The target was RsmD, the 16S rRNA (guanine(966)-N(2))-methyltransferase of a Bacillota bacterium. The site was a patch of helices and adjoining loops, where hydrophobic side chains lay among charged ones.

Target sequence: MRRYWLMRIIGGSQRHRMIKLPTVRETRATRDAVREAIFSALGSLVTDKVVLDLFAGSGAFGLEALSRGARLSIMSDHNDRCIATINENLQTLKFENGIVWHLDYLKALKRIKTENLMVDIVFLDPPYLDNLCEPVIAMLFKDNLLTEHGIIITETQKPIMIDELMFSKVRYYKYGITRVTIMWR

Starting minibinder, 69 residues: MIIRIPFELRGRRYEIEVDTDNEFEVLAAIYLGMMLKTDVSKLSPEERERREQKMLDFAEEMLKFREIG

Backbone model:
Amino acid sequence: MRRYWLMRIIGGSQRHRMIKLPTVRETRATRDAVREAIFSALGSLVTDKVVLDLFAGSGAFGLEALSRGARLSIMSDHNDRCIATINENLQTLKFENGIVWHLDYLKALKRIKTENLMVDIVFLDPPYLDNLCEPVIAMLFKDNLLTEHGIIITETQKPIMIDELMFSKVRYYKYGITRVTIMWR
Amino acid sequence: MIIRIPFELRGRRYEIEVDTDNEFEVLAAIYLGMMLKTDVSKLSPEERERREQKMLDFAEEMLKFREIG
């Protein structure tokens, strides 16, 4: 019998609620610790903010942000199973301020531009085989999609090539093979 | 179409080749351009050298890149 993989919301209004994971590329070991560390570093900066989860997977980051008081979470993924999972999790958690886009990352960024949206917090957890973080950062700046005090968060296995002079602050964290970089505009 | 973009670091000249129909390459070139335009006057010589090496590593990894005369 096949079982769903589960993860919990760590904080906020939905603390301890369980969400489903898609079966694609899931490892559970340090994910709670990584997500807790990211949101601890963000603190109250999540409140009333627009969050973009650009490679959303199960929506774990975007849903955590909503639980912690984000104004809006846009969760995008190109994978059908990820989209189905995010929608199911939104329904389970009864969030009305989660938006799901079945779009690849470039189309999602272009949609933000054409709809005249701006985002406060961007989370990038691209597939480990792709060098997508730097191109996405370039597009966020090129098209002015990030608010004045916006934050970019990357979760990668390889170091990303960050020009720290482009940001007011940069913090680096490592959890096993997982690297988290938080960049403040 | 294929364009070639020259740049200079520490007196050495380099070139990247960009296919303007490849959006990944275009965005990577834009990122490199942002790094080239950044004011480095407040960096120490050592910090500047490390940053310049990062720029070369990025160009080599993400783009078609070579040193030119």

All structures and binding changes described here were predicted computationally, and none was observed in an experiment.

At the start, the binder's first helix laid Phe24, Leu27, Tyr31 and Met34 across a target surface that included Pro135, Ala138, Met139 and Phe141. A binder loop touched the target's Leu165, and the second helix reached the target's Asn131, Glu134, Met161 and Asp163. Each mutant was built on, and compared with, the best design so far, called the reference.

## Mutant 1

The Glu61→Trp, Met62→Gln form of the binder was predicted to grip the target far less tightly. In helix 2, Glu61 had only grazed the target's Lys158 and Met161, while Met62 had rested on the target's Asn131. The mutant could not be placed reliably, so there were no new contacts to show whether the bulky ring or the polar amide was responsible.

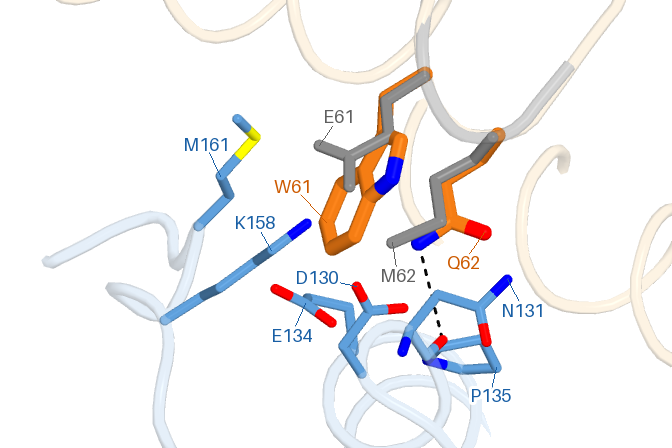
Glu61→Trp and Met62→Gln near target Asn131, Lys158 and Met161, with old side chains gray, new ones orange and target residues blue. In every panel, a dashed line is a polar contact in that particular model; the description keeps to bonds found in a majority of the models.

## Mutant 2

Glu25→Asp with Ala28→Thr, both in helix 1, was modelled as an affinity-enhancing change. Position 25 made no lasting target contact before or after, and Thr28 merely brushed the target's Pro135. Nearby, the target's Met161 exchanged binder Asp57 for binder Tyr31, Met35 and Lys54, and binder Met34 left the target's Met166. A small shift in seating may have helped, but the contacts gave no clear explanation. This mutant became the reference.

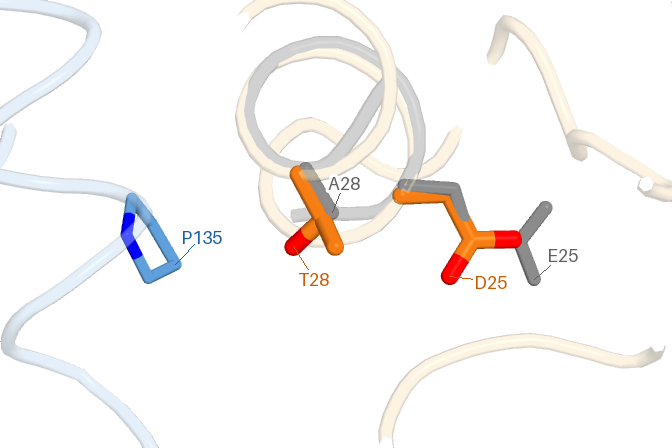
Ala28→Thr and Glu25→Asp, shown with target Pro135.

## Mutant 3

Introducing Phe24→Ser, Met34→Glu and Leu43→Phe was expected to lower binding sharply. In helix 1, Phe24 had covered the target's Asn131, Leu132 and Pro135, and Met34 the target's Ala138, Phe141 and Lys142. Loop residue Leu43 had leaned on the target's Leu165. No dependable complex emerged. Removing a ring and putting a carboxylate on a largely nonpolar patch were both plausible costs.

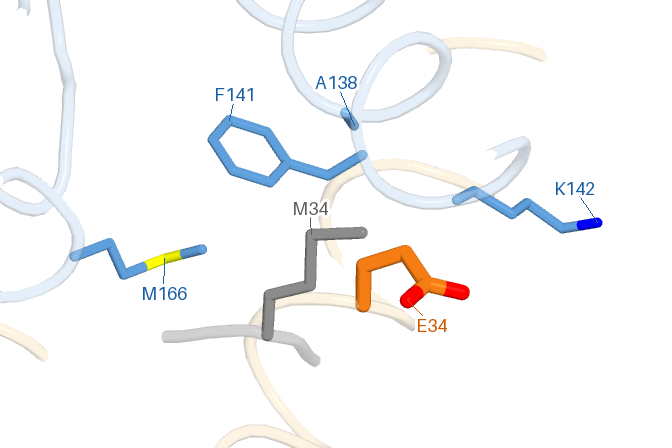
Met34→Glu beside target Ala138, Phe141, Lys142 and Met166.

## Mutant 4

For the binder carrying Met34→Asp, Thr38→Lys and Phe58→Asn, the computed association was strongly disfavored relative to the reference. Thr38, in the loop, had touched the target's Leu165, and Phe58, in helix 2, the target's Glu134 and Met161. With Met34 also replaced, these packing positions all became charged or more polar, probably making them harder to bury. The mutant's placement was uncertain.

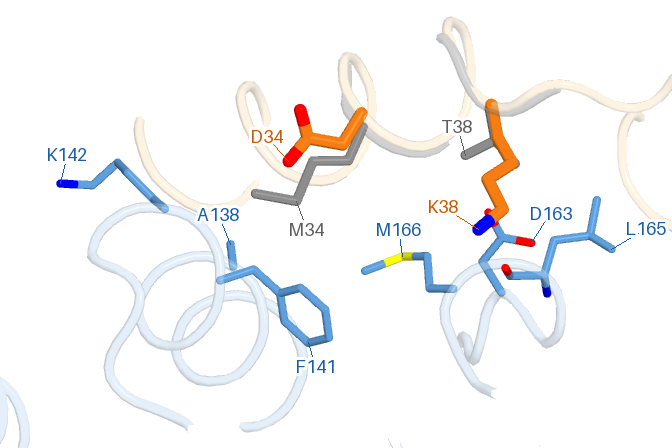
Thr38→Lys and Met34→Asp overlaid on the reference pose, near target Phe141, Lys142 and Leu165.

## Mutant 5

The Phe24→His, Arg51→His form was predicted to grip about as tightly as the reference. His24 stayed against the target's Pro135, lost the target's Leu132 and hydrogen-bonded to the target backbone at Asn131. In helix 2, His51 gave up arginine's salt bridge to the target's Asp163. Binder Tyr31 and Lys54 gained hydrogen bonds to the target backbone while losing their packing on the target's Met161. Gains and losses apparently balanced, and neither mutation was carried forward from this mutant.

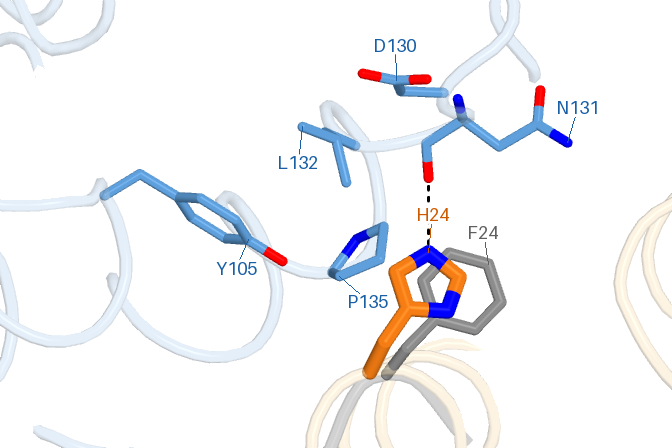
Phe24→His among target Asp130, Asn131, Leu132 and Pro135.

## Mutant 6

Ile30→Val with Tyr31→Asp was computed to be a strongly affinity-reducing change. In helix 1, Ile30 had contacted the target's Lys142. Tyr31 had nestled among the target's Glu134, Ile137, Ala138, Met161 and Met166, hydrogen-bonding to the backbone of that same Met161. The mutant had no trustworthy binding geometry, probably because a short, charged aspartate could neither fill the ring's space nor reach as far as its hydroxyl.

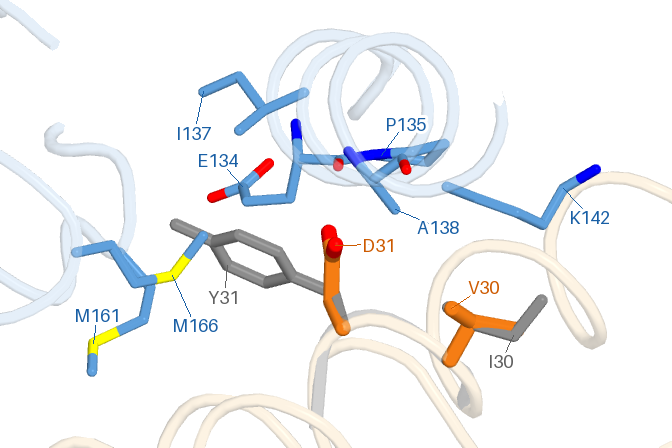
Tyr31→Asp and Ile30→Val overlaid on the reference pose, with target Ile137, Ala138, Lys142 and Met161.

## Mutant 7

Introducing Glu23→Gln, Met35→Phe and Phe58→Leu greatly lowered predicted binding. In helix 1, Glu23 had formed a salt bridge with the target's Lys110, and Met35 had lain against the target's Met161 and Asp163. Although each swap looked mild, together they removed a charge, stiffened a flexible side chain and shrank Phe58, another partner of the target's Met161. With no reliable complex, their effects could not be separated.

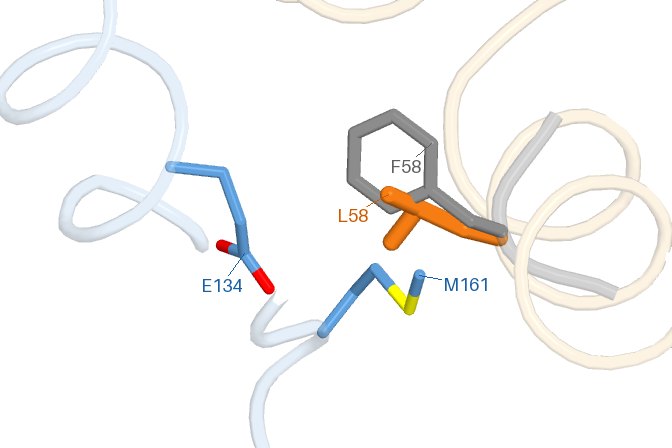
Phe58→Leu overlaid on the reference pose, next to target Glu134 and Met161.

## Mutant 8

With Leu27→Ala, Arg51→Lys and Met62→Leu, the modelled association was heavily disfavored. Ala27, in helix 1, kept leucine's contact with the target's Met139 but no longer reached the target's Pro135. Lys51 preserved the salt bridge, and Leu62 added contact with the target's Glu134. Elsewhere, binder Glu23 lost its salt bridge, and binder Tyr31 lost both its hydrogen bond and its contact with the target's Glu134. Shortening Leu27 may have unsettled helix 1, though it was not tested alone.

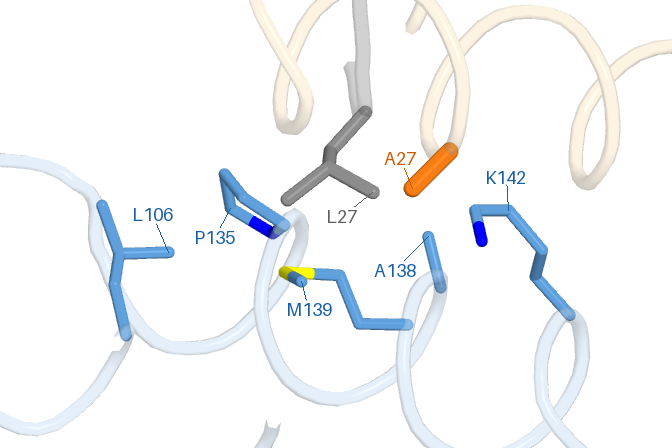
Leu27→Ala facing target Pro135, Ala138 and Met139.

## Mutant 9

The Phe24→Ile, Thr28→Met, Arg51→Asn form was expected to hold the target much less tightly. Of phenylalanine's partners, Ile24 retained only the target's Pro135, and Asn51 lost the salt bridge to the target's Asp163. Met28 gained packing against the target's Glu134 and Pro135, but binder Tyr31 came away from the target's Glu134 and Met161, hydrogen bond included. New contacts, such as a salt bridge from binder Lys54 to target Glu164, apparently did not compensate.

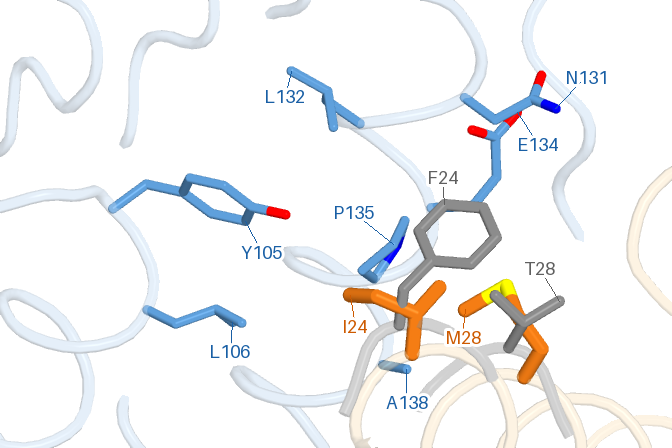
Phe24→Ile and Thr28→Met near target Asn131, Leu132, Glu134 and Pro135.

## Mutant 10

Glu23→Ala with Asp39→Glu was predicted to be a severely affinity-reducing change. Glu23 had touched the target's Leu106 and paired with the target's Lys110, whereas Asp39, in the loop, had hardly met the target. The mutant could not be positioned with confidence. Losing the salt bridge seemed the likelier cause, although an effect on the loop remained possible.

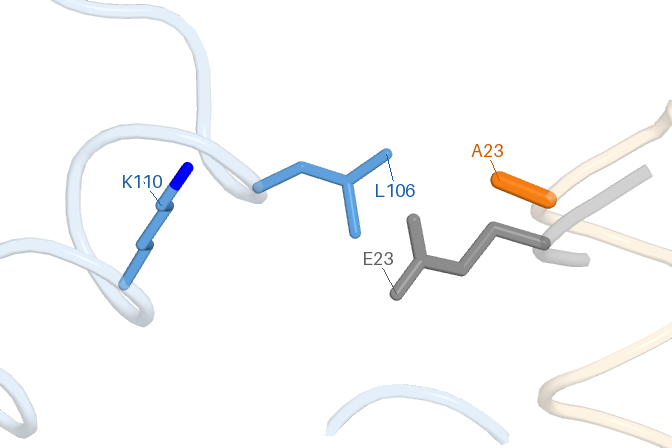
Glu23→Ala opposite target Leu106 and Lys110.

## Mutant 11

Introducing Phe24→His and Met34→Phe left computed binding essentially intact. His24 again hydrogen-bonded to the target backbone at Asn131. Phe34 kept methionine's contacts with the target's Ala138, Phe141 and Lys142 and added the target's Met166, suggesting that this patch had room for another large hydrophobic residue. The reference stayed unchanged.

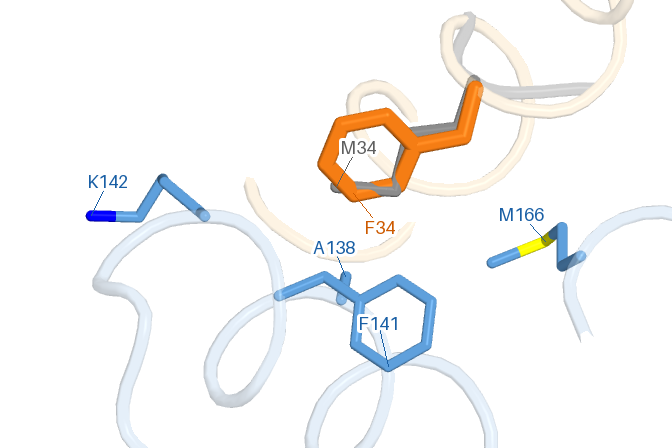
Met34→Phe with target Ala138, Phe141, Lys142 and Met166.

## Mutant 12

For the binder carrying Leu27→Phe, Met34→Ser and Arg51→Tyr, predicted association was far less favorable. No convincing complex was obtained. A rigid ring may have crowded the space leucine had occupied by the target's Pro135 and Met139, while serine offered little hydrophobic surface and tyrosine could not replace arginine's charge.

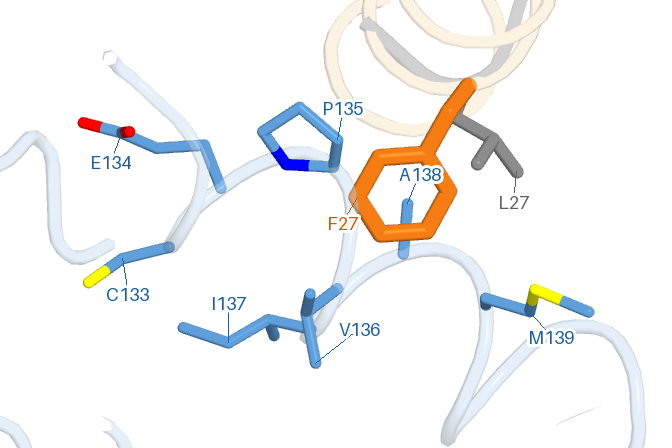
Leu27→Phe overlaid on the reference pose, by target Pro135, Ala138 and Met139.

## Mutant 13

The Leu27→Lys, Tyr31→Ala, Lys42→Asp form was modelled to grip far more weakly. Lys42, in the loop, had made no consistent target contact, but Leu27 and Tyr31 had covered the hydrophobic middle of the site. Adding a charge there while deleting the ring probably explained why no well-defined binding mode remained.

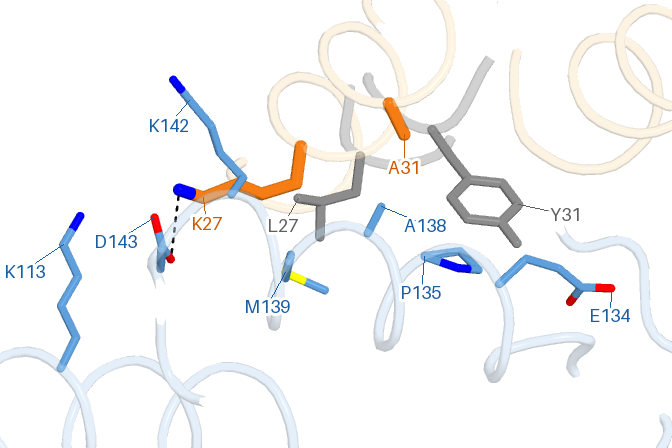
Tyr31→Ala and Leu27→Lys near target Glu134, Pro135, Ala138 and Met139.

## Mutant 14

Met34→Arg with Lys64→Arg reduced computed affinity drastically. Lys64 had sat in a loop without a regular target partner, so suspicion fell on position 34. Arginine would have brought a positive charge onto the target's Ala138 and Phe141, close to the like charge of the target's Lys142. This remained an inference, since the mutant's position was unresolved.

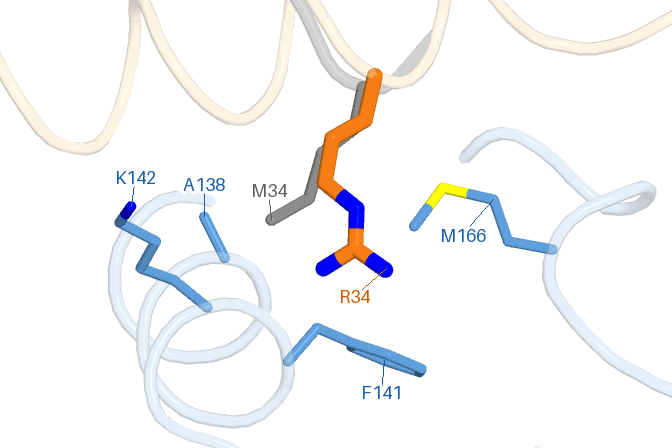
Met34→Arg alongside target Ala138, Phe141 and Lys142.

## Mutant 15

Introducing Leu27→Tyr, Tyr31→Lys and Val40→Leu was predicted to lower binding steeply. Val40, in the loop, had only skimmed the target's Leu165. The helix 1 mutations looked more damaging, as tyrosine was bulkier than Leu27 and lysine lacked the flat packing face of Tyr31, but there was no credible complex to confirm this.

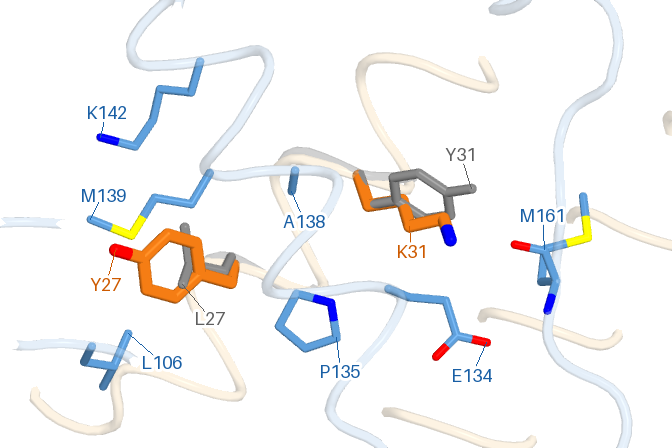
Tyr31→Lys and Leu27→Tyr overlaid on the reference pose, with target Pro135, Ala138, Met139 and Met161.

## Mutant 16

For the binder carrying Phe24→His, Asp39→Pro and Met62→Arg, the modelled association was favored over the reference. His24 hydrogen-bonded to the target backbone at both Asp130 and Asn131. Arg62 kept methionine's contact with the target's Asn131, reached the target's Met161 and formed a salt bridge with the target's Glu134. Pro39, like aspartate, scarcely touched the target, though it may have stiffened the loop.

Binder Tyr31 and Lys54 also gained hydrogen bonds to the target backbone, at Asp163 and Ile162 respectively. Because His24 had appeared in two neutral mutants, Arg62 was a plausible source of the gain, but it was not isolated. All three mutations passed into the new reference.

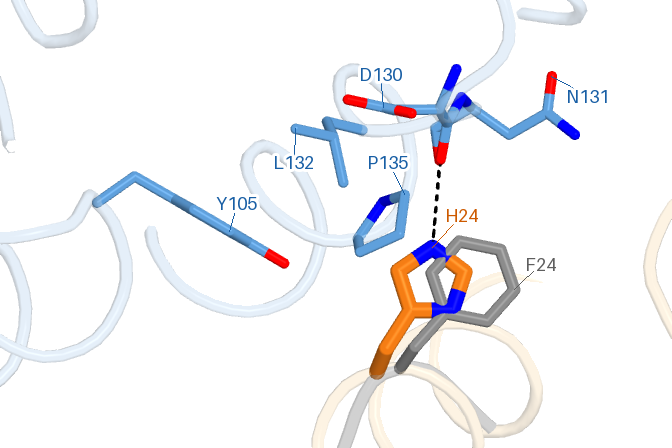
Phe24→His beside target Asp130, Asn131 and Pro135.

## Mutant 17

The Leu43→Val, Arg62→Lys form was predicted to grip less tightly. Val43 still contacted the target's Leu165. Lys62 kept the salt bridge to the target's Glu134 and hydrogen-bonded to the target's Asn131, but lost arginine's packing against that residue and the target's Met161. Arginine's broad guanidinium group may therefore have supplied more than charge, although the smaller valine could also have contributed to the loss.

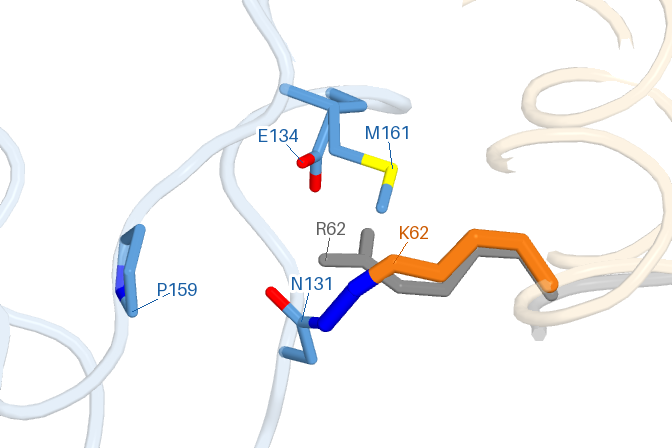
Arg62→Lys among target Asn131, Glu134 and Met161.

## Mutant 18

Leu27→Lys with Val40→Phe was computed to be a strongly affinity-reducing change. Leu27 had sat on the target's nonpolar Pro135 and Met139, while Val40 had been peripheral. The mutant found no reliable seat, plausibly because burying lysine's charge was costly, though a bulky ring might also have disturbed the loop.

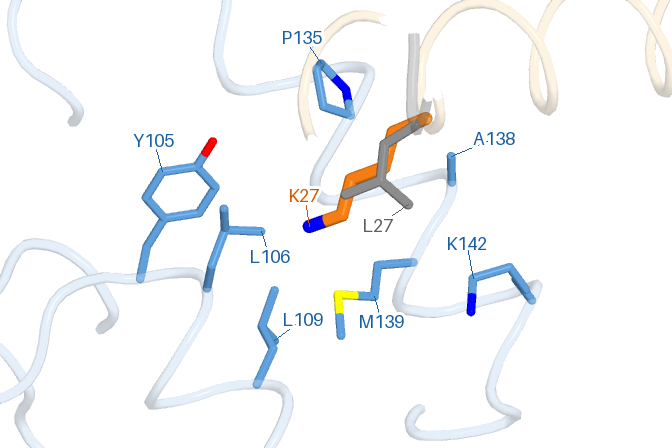
Leu27→Lys overlaid on the reference pose, near target Leu106, Pro135 and Met139.

## The resulting design

The best design was mutant 16, which carried Phe24→His, Glu25→Asp, Ala28→Thr, Asp39→Pro and Met62→Arg. It was predicted to bind far better than the starting design, and its interface was modelled with confidence.

Final sequence: MIIRIPFELRGRRYEIEVDTDNEHDVLTAIYLGMMLKTPVSKLSPEERERREQKMLDFAEERLKFREIG

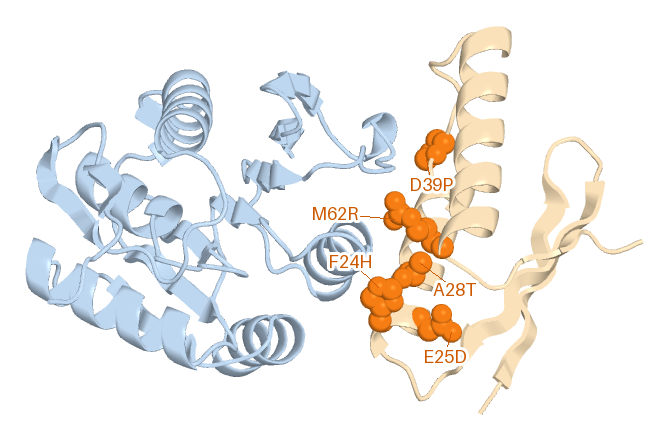
The whole final complex, with the target pale blue, the binder pale orange and side chains that differ from the start as orange spheres.

The predictions favored a hydrophobic core on binder helix 1: a medium-sized leucine at 27, a tyrosine at 31 that both packed and hydrogen-bonded to the target backbone, and a large nonpolar residue, methionine or phenylalanine, at 34. Every mutant that replaced Leu27 or Tyr31, or made position 34 polar or charged, fared far worse, although each carried other mutations too.

Around that core, the predictions favored keeping binder Glu23 opposite the target's Lys110 and binder Phe58 against the target's Glu134 and Met161. They also favored a ring, histidine or phenylalanine, at binder position 24, and an arginine at 62 that combined packing with a salt bridge. The salt bridge from binder Arg51 appeared more negotiable. The changes to avoid, on this evidence, were adding charge to the core, resizing Leu27, and gaining peripheral contacts at the expense of Tyr31's hold on the target.